The target is a putative transcriptional regulator of the AsnC family from Candidatus Nitrososphaera gargensis.

Target sequence: MVFVEREKISMTQALIFVNCDTNNQETIRDHVSQIKGVLEVHMTTGIYDLILKAETESEEKLREDVIRQIRKIGGIRSTTTMIVFKPDAAVPAAGDALVV

Starting minibinder sequence: SSEEELKRLKREALLQFFQMLVGGYLFGFASPESLKQVLVNLLKNNPLPPEVAKFLEEKFEEIVKAAKEFFEKLKKGEIKEEDFEAFAEEKFFN

Backbone model:
């Protein structure tokens, strides 16, 4: 018997824009890449230092398992979270972009 | 001066919005709905002077078009990420 779970349909995807201390960017990149739920990490230049793609089971899990873990890392100055849904999902709910 | 401070605030807000849009394109979240949500998010969570918010709202389509152009050039290797400030300055503040 194969059980098909519905977690994929209810998954939360987000972009997380991170400012951090300039001396620690590579170390922080390596730390955030190890956080469960972080799928991709892009080091960048400009207003933000890192852009992360994250996927979790819910917005609550995003906050507790990803954002909270990022904020524990020394040298994090701010995070800005934008929750996104796939183009074929229902109309994005209010709060599709989440700022912390 | 007050005029210089307003120009600085507009530039900073536009660059923030621009980089968030490029991030959306980079990770495949560039539907019209998603791009509008980038602006909604920025305004909701960064209290800006009304004049700056109005600037971004009035220029929304132009900024999105510029971000798409910049992203396409990045993919082709014709421009570097560090050039986004000069690119935006030429489009909006020159």
């Amino acid at each position: 018997m194969v059980f098909v779970e519905r977690e994929k349909i209810s998954m939360t995807q987000a972009l997380i824009f991170v400012n951090c201390d300039t001396n620690n960017q590579e170390t922080i990149r390596d730390h955030v890449s190890q956080i469960k739920g972080v799928l991709e990490v892009h080091m960048t230049t400009g207003i933000y230092d890192l852009i992360l793609k994250a996927e979790t089971e819910s917005e609550e899990k995003l906050r507790e398992d990803v954002i909270r873990q990022i904020r524990k890392i020394g040298g994090i100055r701010s995070t800005t979270t934008m929750i996104v849904f796939k183009p074929d999902a229902a109309v994005p709910a209010a709060g599709d972009a989440l700022v912390v | 001066s007050s005029e210089e401070e307003l120009k600085r605030l507009k530039r900073e807000a536009l660059l923030q919005f621009f980089q968030m849009l490029v991030g959306g394109y980079l990770f495949g979240f560039a539907s019209p709905e998603s791009l509008k949500q980038v602006l909604v998010n920025l305004l909701k969570n960064n209290p800006l002077p009304p004049e700056v918010a109005k600037f971004l709202e009035e220029k929304f389509e132009e900024i999105v078009k510029a971000a798409k152009e910049f992203f396409e050039k990045l993919k082709k290797g014709e421009i570097k990420e560090e050039d986004f400030e000069a690119f935006a300055e030429e489009k909006f503040f020159n």

All structures and substitution effects described here are computed predictions, not measurements.

The starting binder is the first reference, and the first design changes its first helix with Leu15Tyr and Gln19Asn. Leu15 grazes target Ile47, while Gln19 hydrogen-bonds to target Thr44 and the backbone of Thr45, Ile47 and Tyr48. Predicted affinity is lower, and the binder's placement becomes uncertain. Asparagine keeps the amide but may be too short to reach this loop, although the tyrosine could also be responsible.

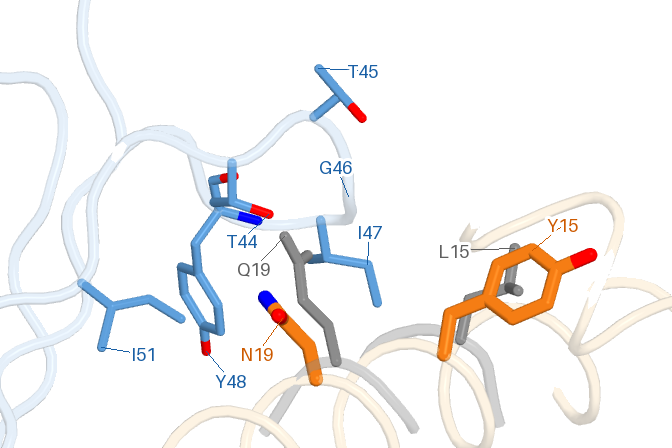
Gln19Asn and Leu15Tyr beside target Thr44 to Tyr48, with old side chains gray, new ones orange and target residues blue. These views use one predicted model apiece and draw its polar contacts as dashes; only those that persist from model to model count as bonds in the text.

Phe27Met and Glu82Ile come next. The binder's Phe27 lies against Leu15, Glu40, His42, Ile51 and Lys53 on the target's strands, and Glu82 brushes target Thr45. The calculation disfavors the pair. With no reliable model of the complex, neither substitution can be singled out.

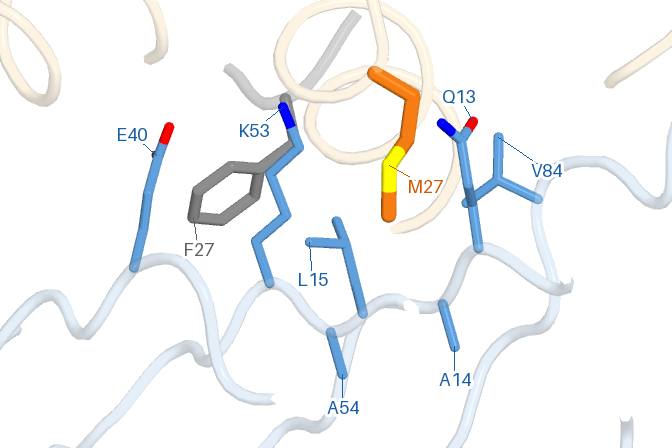
Phe27Met with target Leu15, Glu40 and Lys53.

Gln16Leu and Met20Ile alter neighboring turns of the binder's first helix. Gln16 rests on target Ile47 and Tyr48, hydrogen-bonding to the latter, and Met20 touches Phe17 and Tyr48. The design is predicted to destabilize the complex, and its pose is unresolved. Leucine cannot make the side-chain hydrogen bond, and branched isoleucine may fit less readily than flexible methionine.

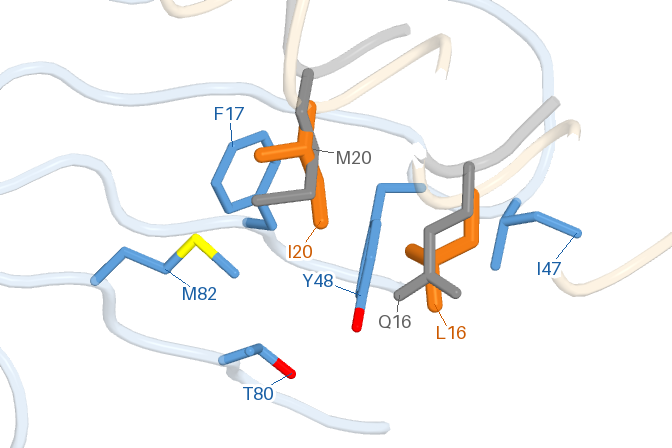
Met20Ile and Gln16Leu with target Phe17, Ile47 and Tyr48.

In the design with Leu26Arg and Phe29Tyr, the outgoing leucine touches target His42, and the phenylalanine, in a binder loop, touches target Gln13, Leu15, Lys53 and Val84. Predicted affinity is essentially unchanged. Tyr29 still meets Leu15 and Val84 and hydrogen-bonds to Gln13, while Arg26 finds no lasting partner. Gains and losses may cancel, and the reference stays.

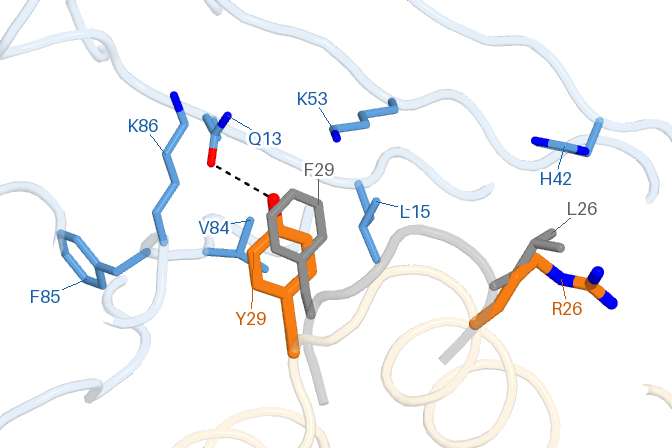
Phe29Tyr and Leu26Arg with target Gln13, Leu15, His42 and Val84.

Leu15Ile and Gln19Arg revisit the binder residues that graze target Ile47 and hydrogen-bond to the surrounding loop. The calculation strongly disfavors them and yields no dependable pose. Arginine is longer than glutamine and its side chain only donates hydrogen bonds, so it may match the loop poorly. Isoleucine's share is unknown.

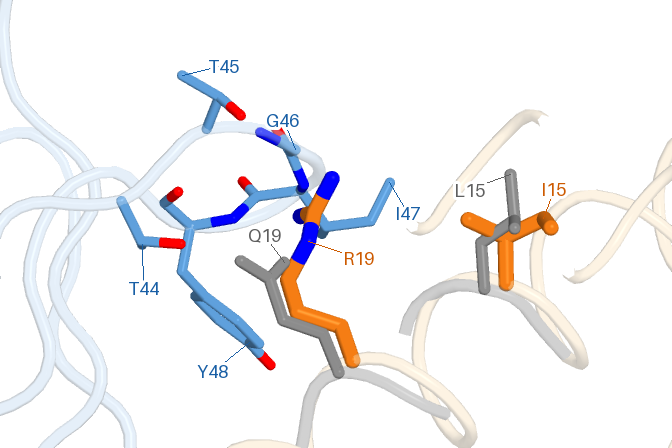
Gln19Arg and Leu15Ile, laid onto the reference pose, beside target Thr44 to Tyr48.

Phe29Asn replaces the ring lying on target Leu15 and Val84, and Asn41Ile replaces a residue of the binder's second helix that has no regular partner. Together they are predicted to destabilize the complex. No trustworthy pose emerges, but a small polar residue at binder position 29 would plausibly cover those nonpolar side chains less well.

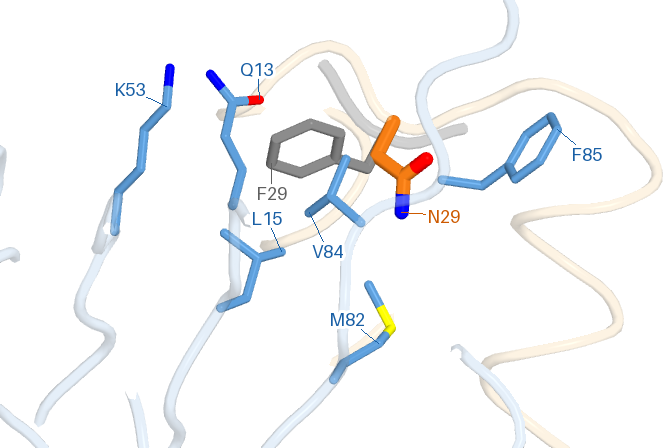
Phe29Asn with target Gln13, Leu15, Lys53 and Val84.

The next design combines Phe27Gly, at the ring spanning the target's strands, with Glu81Tyr, at a residue of the binder's fourth helix that hydrogen-bonds to target His42. The calculation is about neutral. Gly27 makes a backbone hydrogen bond to target Lys53, and Tyr81 leans on Thr44. The ring is apparently dispensable here, perhaps because the new contacts compensate.

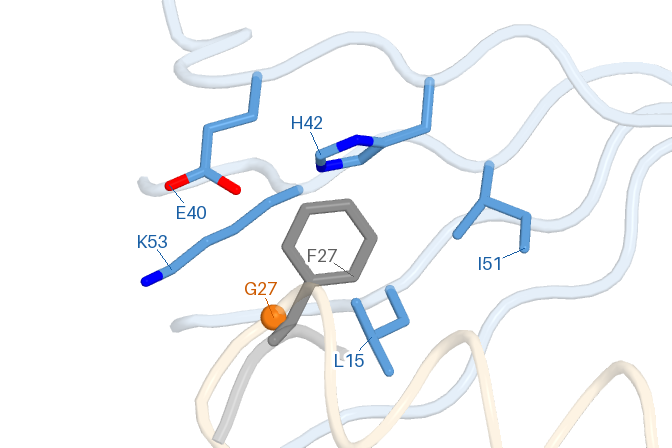
Phe27Gly with target Leu15, Glu40, His42, Ile51 and Lys53.

Phe27Ser and Glu81Asp replace the same ring and the same partner of target His42. Predicted affinity again holds level. Ser27 touches target Lys53 and bonds to it through the backbone, while Asp81 touches Thr44 and makes a backbone hydrogen bond with Thr45. This looks like a similar trade, and neither design is carried forward.

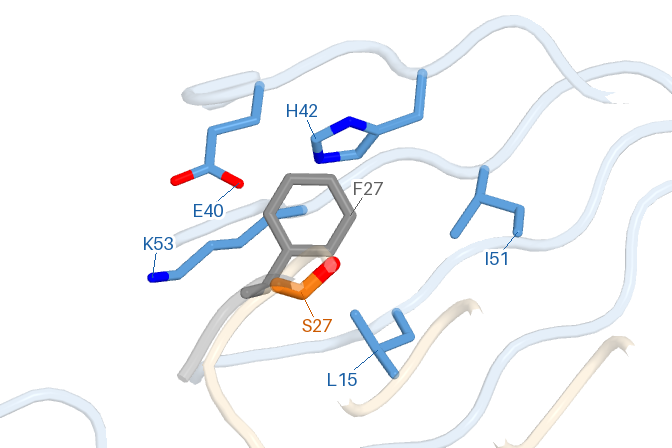
Phe27Ser with target Leu15, Glu40, His42, Ile51 and Lys53.

Glu81Tyr and Glu82Leu remove adjacent binder acids, one bonded to target His42 and the other barely reaching Thr45. The pair is disfavored by the calculation, and the binder has no well-defined position. Since Tyr81 is tolerated alongside Gly27, the cause may be Leu82 or the changed context.

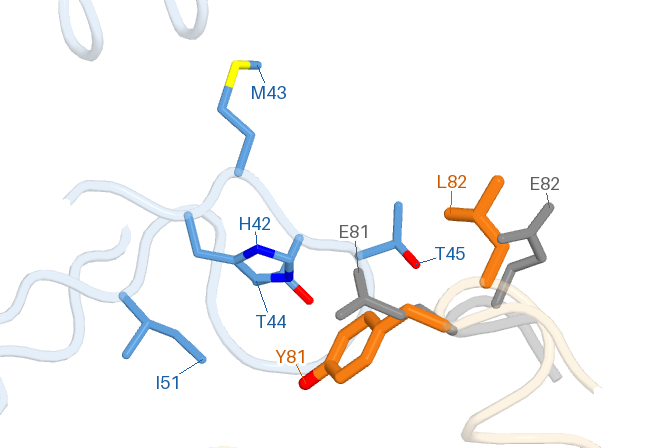
Glu81Tyr and Glu82Leu, laid onto the reference pose, with target His42, Thr44 and Thr45.

Phe27Asp and Phe84Gln exchange the binder rings that sit on the target's strands and on its Gly46, respectively. Predicted affinity is much lower, with no credible pose. Glycine and serine are tolerated at position 27, so aspartate's charge near target Glu40, or the loss of Phe84, is a likelier cause than the loss of Phe27 alone.

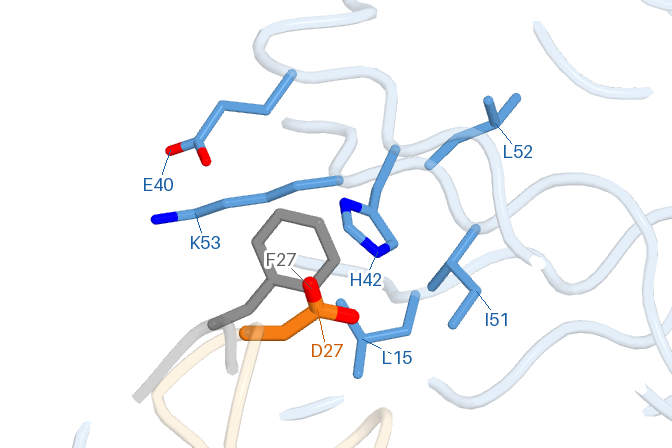
Phe27Asp, laid onto the reference pose, with target Leu15, Glu40, Ile51 and Lys53.

Phe29Met and Asn41Gln change the loop residue that covers target Gln13, Leu15, Lys53 and Val84, and the asparagine without a partner. They are predicted to stabilize the complex greatly, and this design becomes the reference. Met29 keeps most of the old contacts, trading Val84 for Phe85. Gln41 touches target Ile83 and Val84 and hydrogen-bonds to the Val84 backbone. A flexible nonpolar chain and a longer amide may both suit this strand, though their effects cannot be separated.

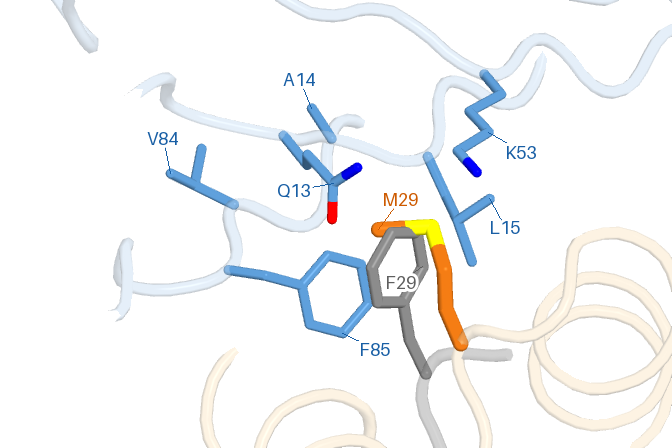
Phe29Met with target Gln13, Leu15, Lys53, Val84 and Phe85.

On this reference come Glu12Leu, at a binder residue with no sustained target contact, and Asn45Gln, at one that skims target Met82. Predicted affinity is higher, so both are kept in a new reference. Gln45 hydrogen-bonds to the backbone of target Thr81, binder Met20 gains Met82, and Met29 and Ser34 shift from Phe85 to Val84. Glutamine's extra reach is a plausible explanation, although Leu12, still without a partner, could act indirectly.

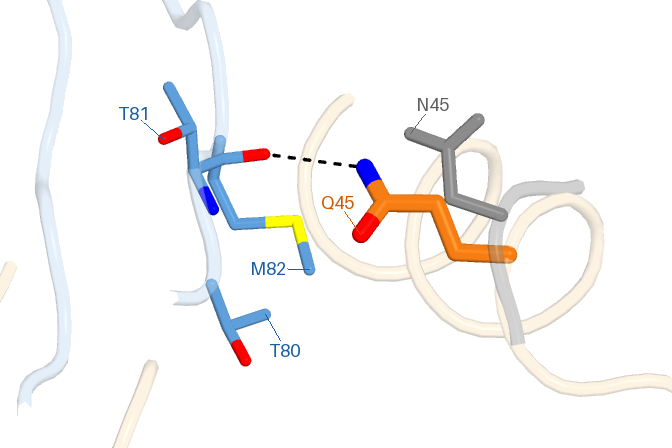
Asn45Gln with target Thr80, Thr81 and Met82.

Lys7Arg and Val40Asp involve binder residues that make no consistent contact with the target. The calculation disfavors them heavily. Neither new residue engages the target, yet binder Gln16 loses its hydrogen bond to Tyr48, and Met20 leaves Tyr48 and Met82. The effect seems indirect, possibly because aspartate unsettles the second helix.

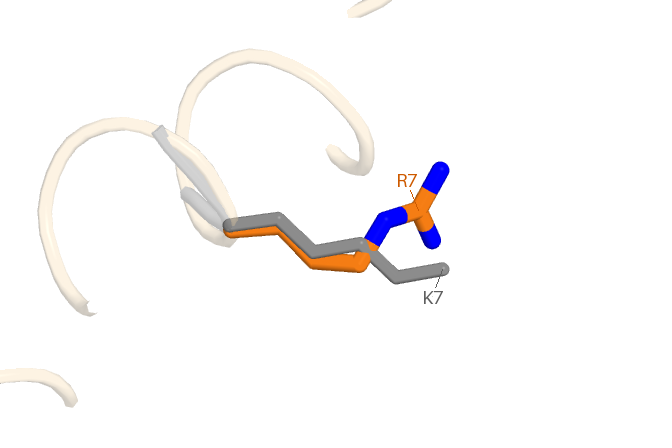
Lys7Arg, with the old binder laid onto the new pose and no target residue close enough to draw.

Gly23Ala adds a methyl group where the binder just meets target Leu15 and Ile51, and Glu81Asp shortens an acid now bonded to His42 and Thr44. A large destabilization of the complex is predicted. Ala23 touches target Phe17, Asp81 makes only a backbone hydrogen bond with Thr45, and binder Gln16 and Met20 lose interactions with Tyr48. Asp81 is tolerated alongside Ser27, so crowding by alanine is a suspect, though the reference has also changed.

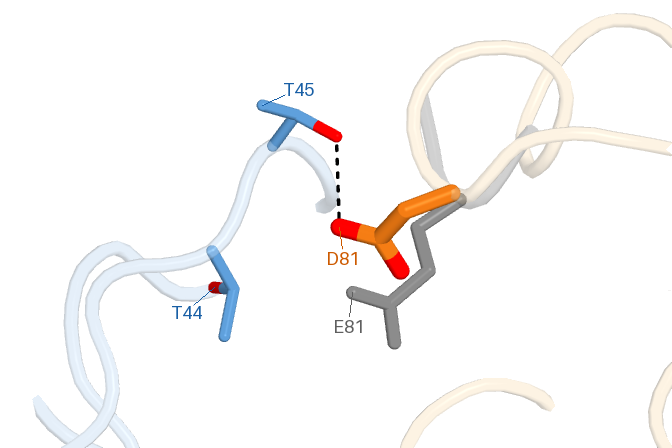
Glu81Asp near target Thr44 and Thr45, with the old binder laid onto the new pose.

Met20Tyr and Glu81Leu replace the binder's contact with target Phe17, Tyr48 and Met82 and its link to His42 and Thr44. Predicted affinity falls sharply. Tyr20 keeps the aromatic partners but loses Met82, and Leu81 touches His42 without hydrogen-bonding to it. Binder Phe27 also loses its backbone bond to Lys53, and Met29 parts from Gln13 and Ala14, suggesting a shift across the interface.

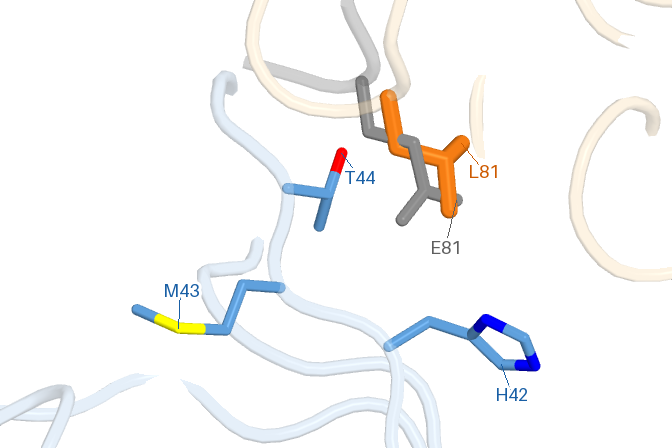
Glu81Leu near target His42, Met43 and Thr44, with the old binder laid onto the new pose.

Phe27Leu and Gln41Ile alter the ring on the target's strands and the amide that now bonds to the backbone of target Ile83. This design is strongly disfavored by the calculation. Leu27 keeps the Lys53 bond but loses Val41, His42 and Leu52, and Ile41 touches only Met82. Given the earlier tolerance at position 27, the missing amide may matter more, though neither substitution is isolated.

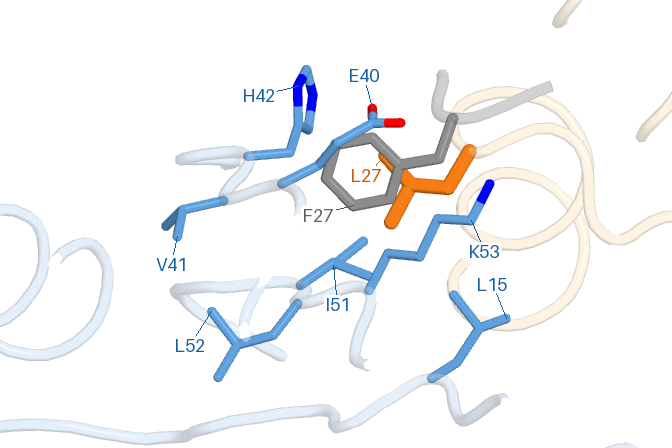
Phe27Leu with target Leu15, Glu40, His42, Ile51 and Lys53.

Gln19Ile and Gln45Pro remove binder amides that bond to the target backbone, the first at Thr45, Ile47 and Tyr48 and the second at Thr81. The complex is predicted to be far less stable and cannot be modelled with confidence. Neither new side chain can hydrogen-bond, and proline may also distort the second helix.

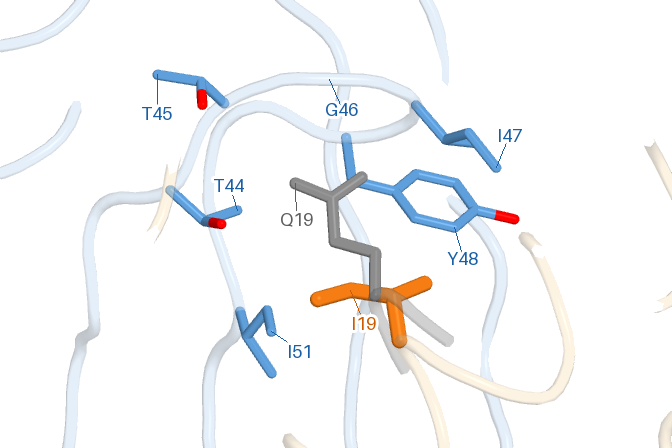
Gln19Ile beside target Thr44 to Tyr48.

The best design overall carries Glu12Leu, Phe29Met, Asn41Gln and Asn45Gln. Its interface is confidently modelled, and its predicted affinity is far above that of the starting binder.

Final sequence: SSEEELKRLKRLALLQFFQMLVGGYLFGMASPESLKQVLVQLLKQNPLPPEVAKFLEEKFEEIVKAAKEFFEKLKKGEIKEEDFEAFAEEKFFN

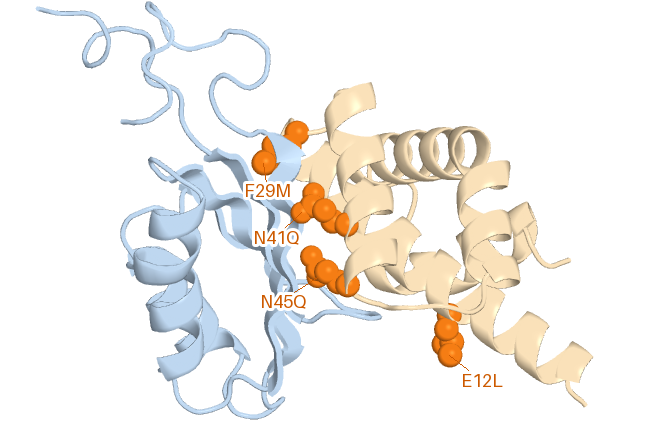
The final complex, with the target pale blue, the binder pale orange and side chains that differ from the start as orange spheres.

Against this target, the predictions favor glutamines that reach exposed backbone: binder Gln19 at the Thr45 to Tyr48 loop, and Gln41 and Gln45 along the Thr81 to Val84 strand. They also favor flexible nonpolar side chains, with binder Met20 on target Phe17, Tyr48 and Met82, and Met29 on Leu15 and Val84. Binder Gln16 at target Tyr48, Glu81 at His42 and Phe84 at Gly46 support the interface. Phe27 packs broadly, although small uncharged residues can stand in for it in some contexts.

The calculation disfavors designs that replace these glutamines, put isoleucine or tyrosine at binder position 20, enlarge Gly23, or introduce asparagine at 29 or aspartate at 27 or 40. Because every substitution comes paired with another, these preferences remain inferences for any single position.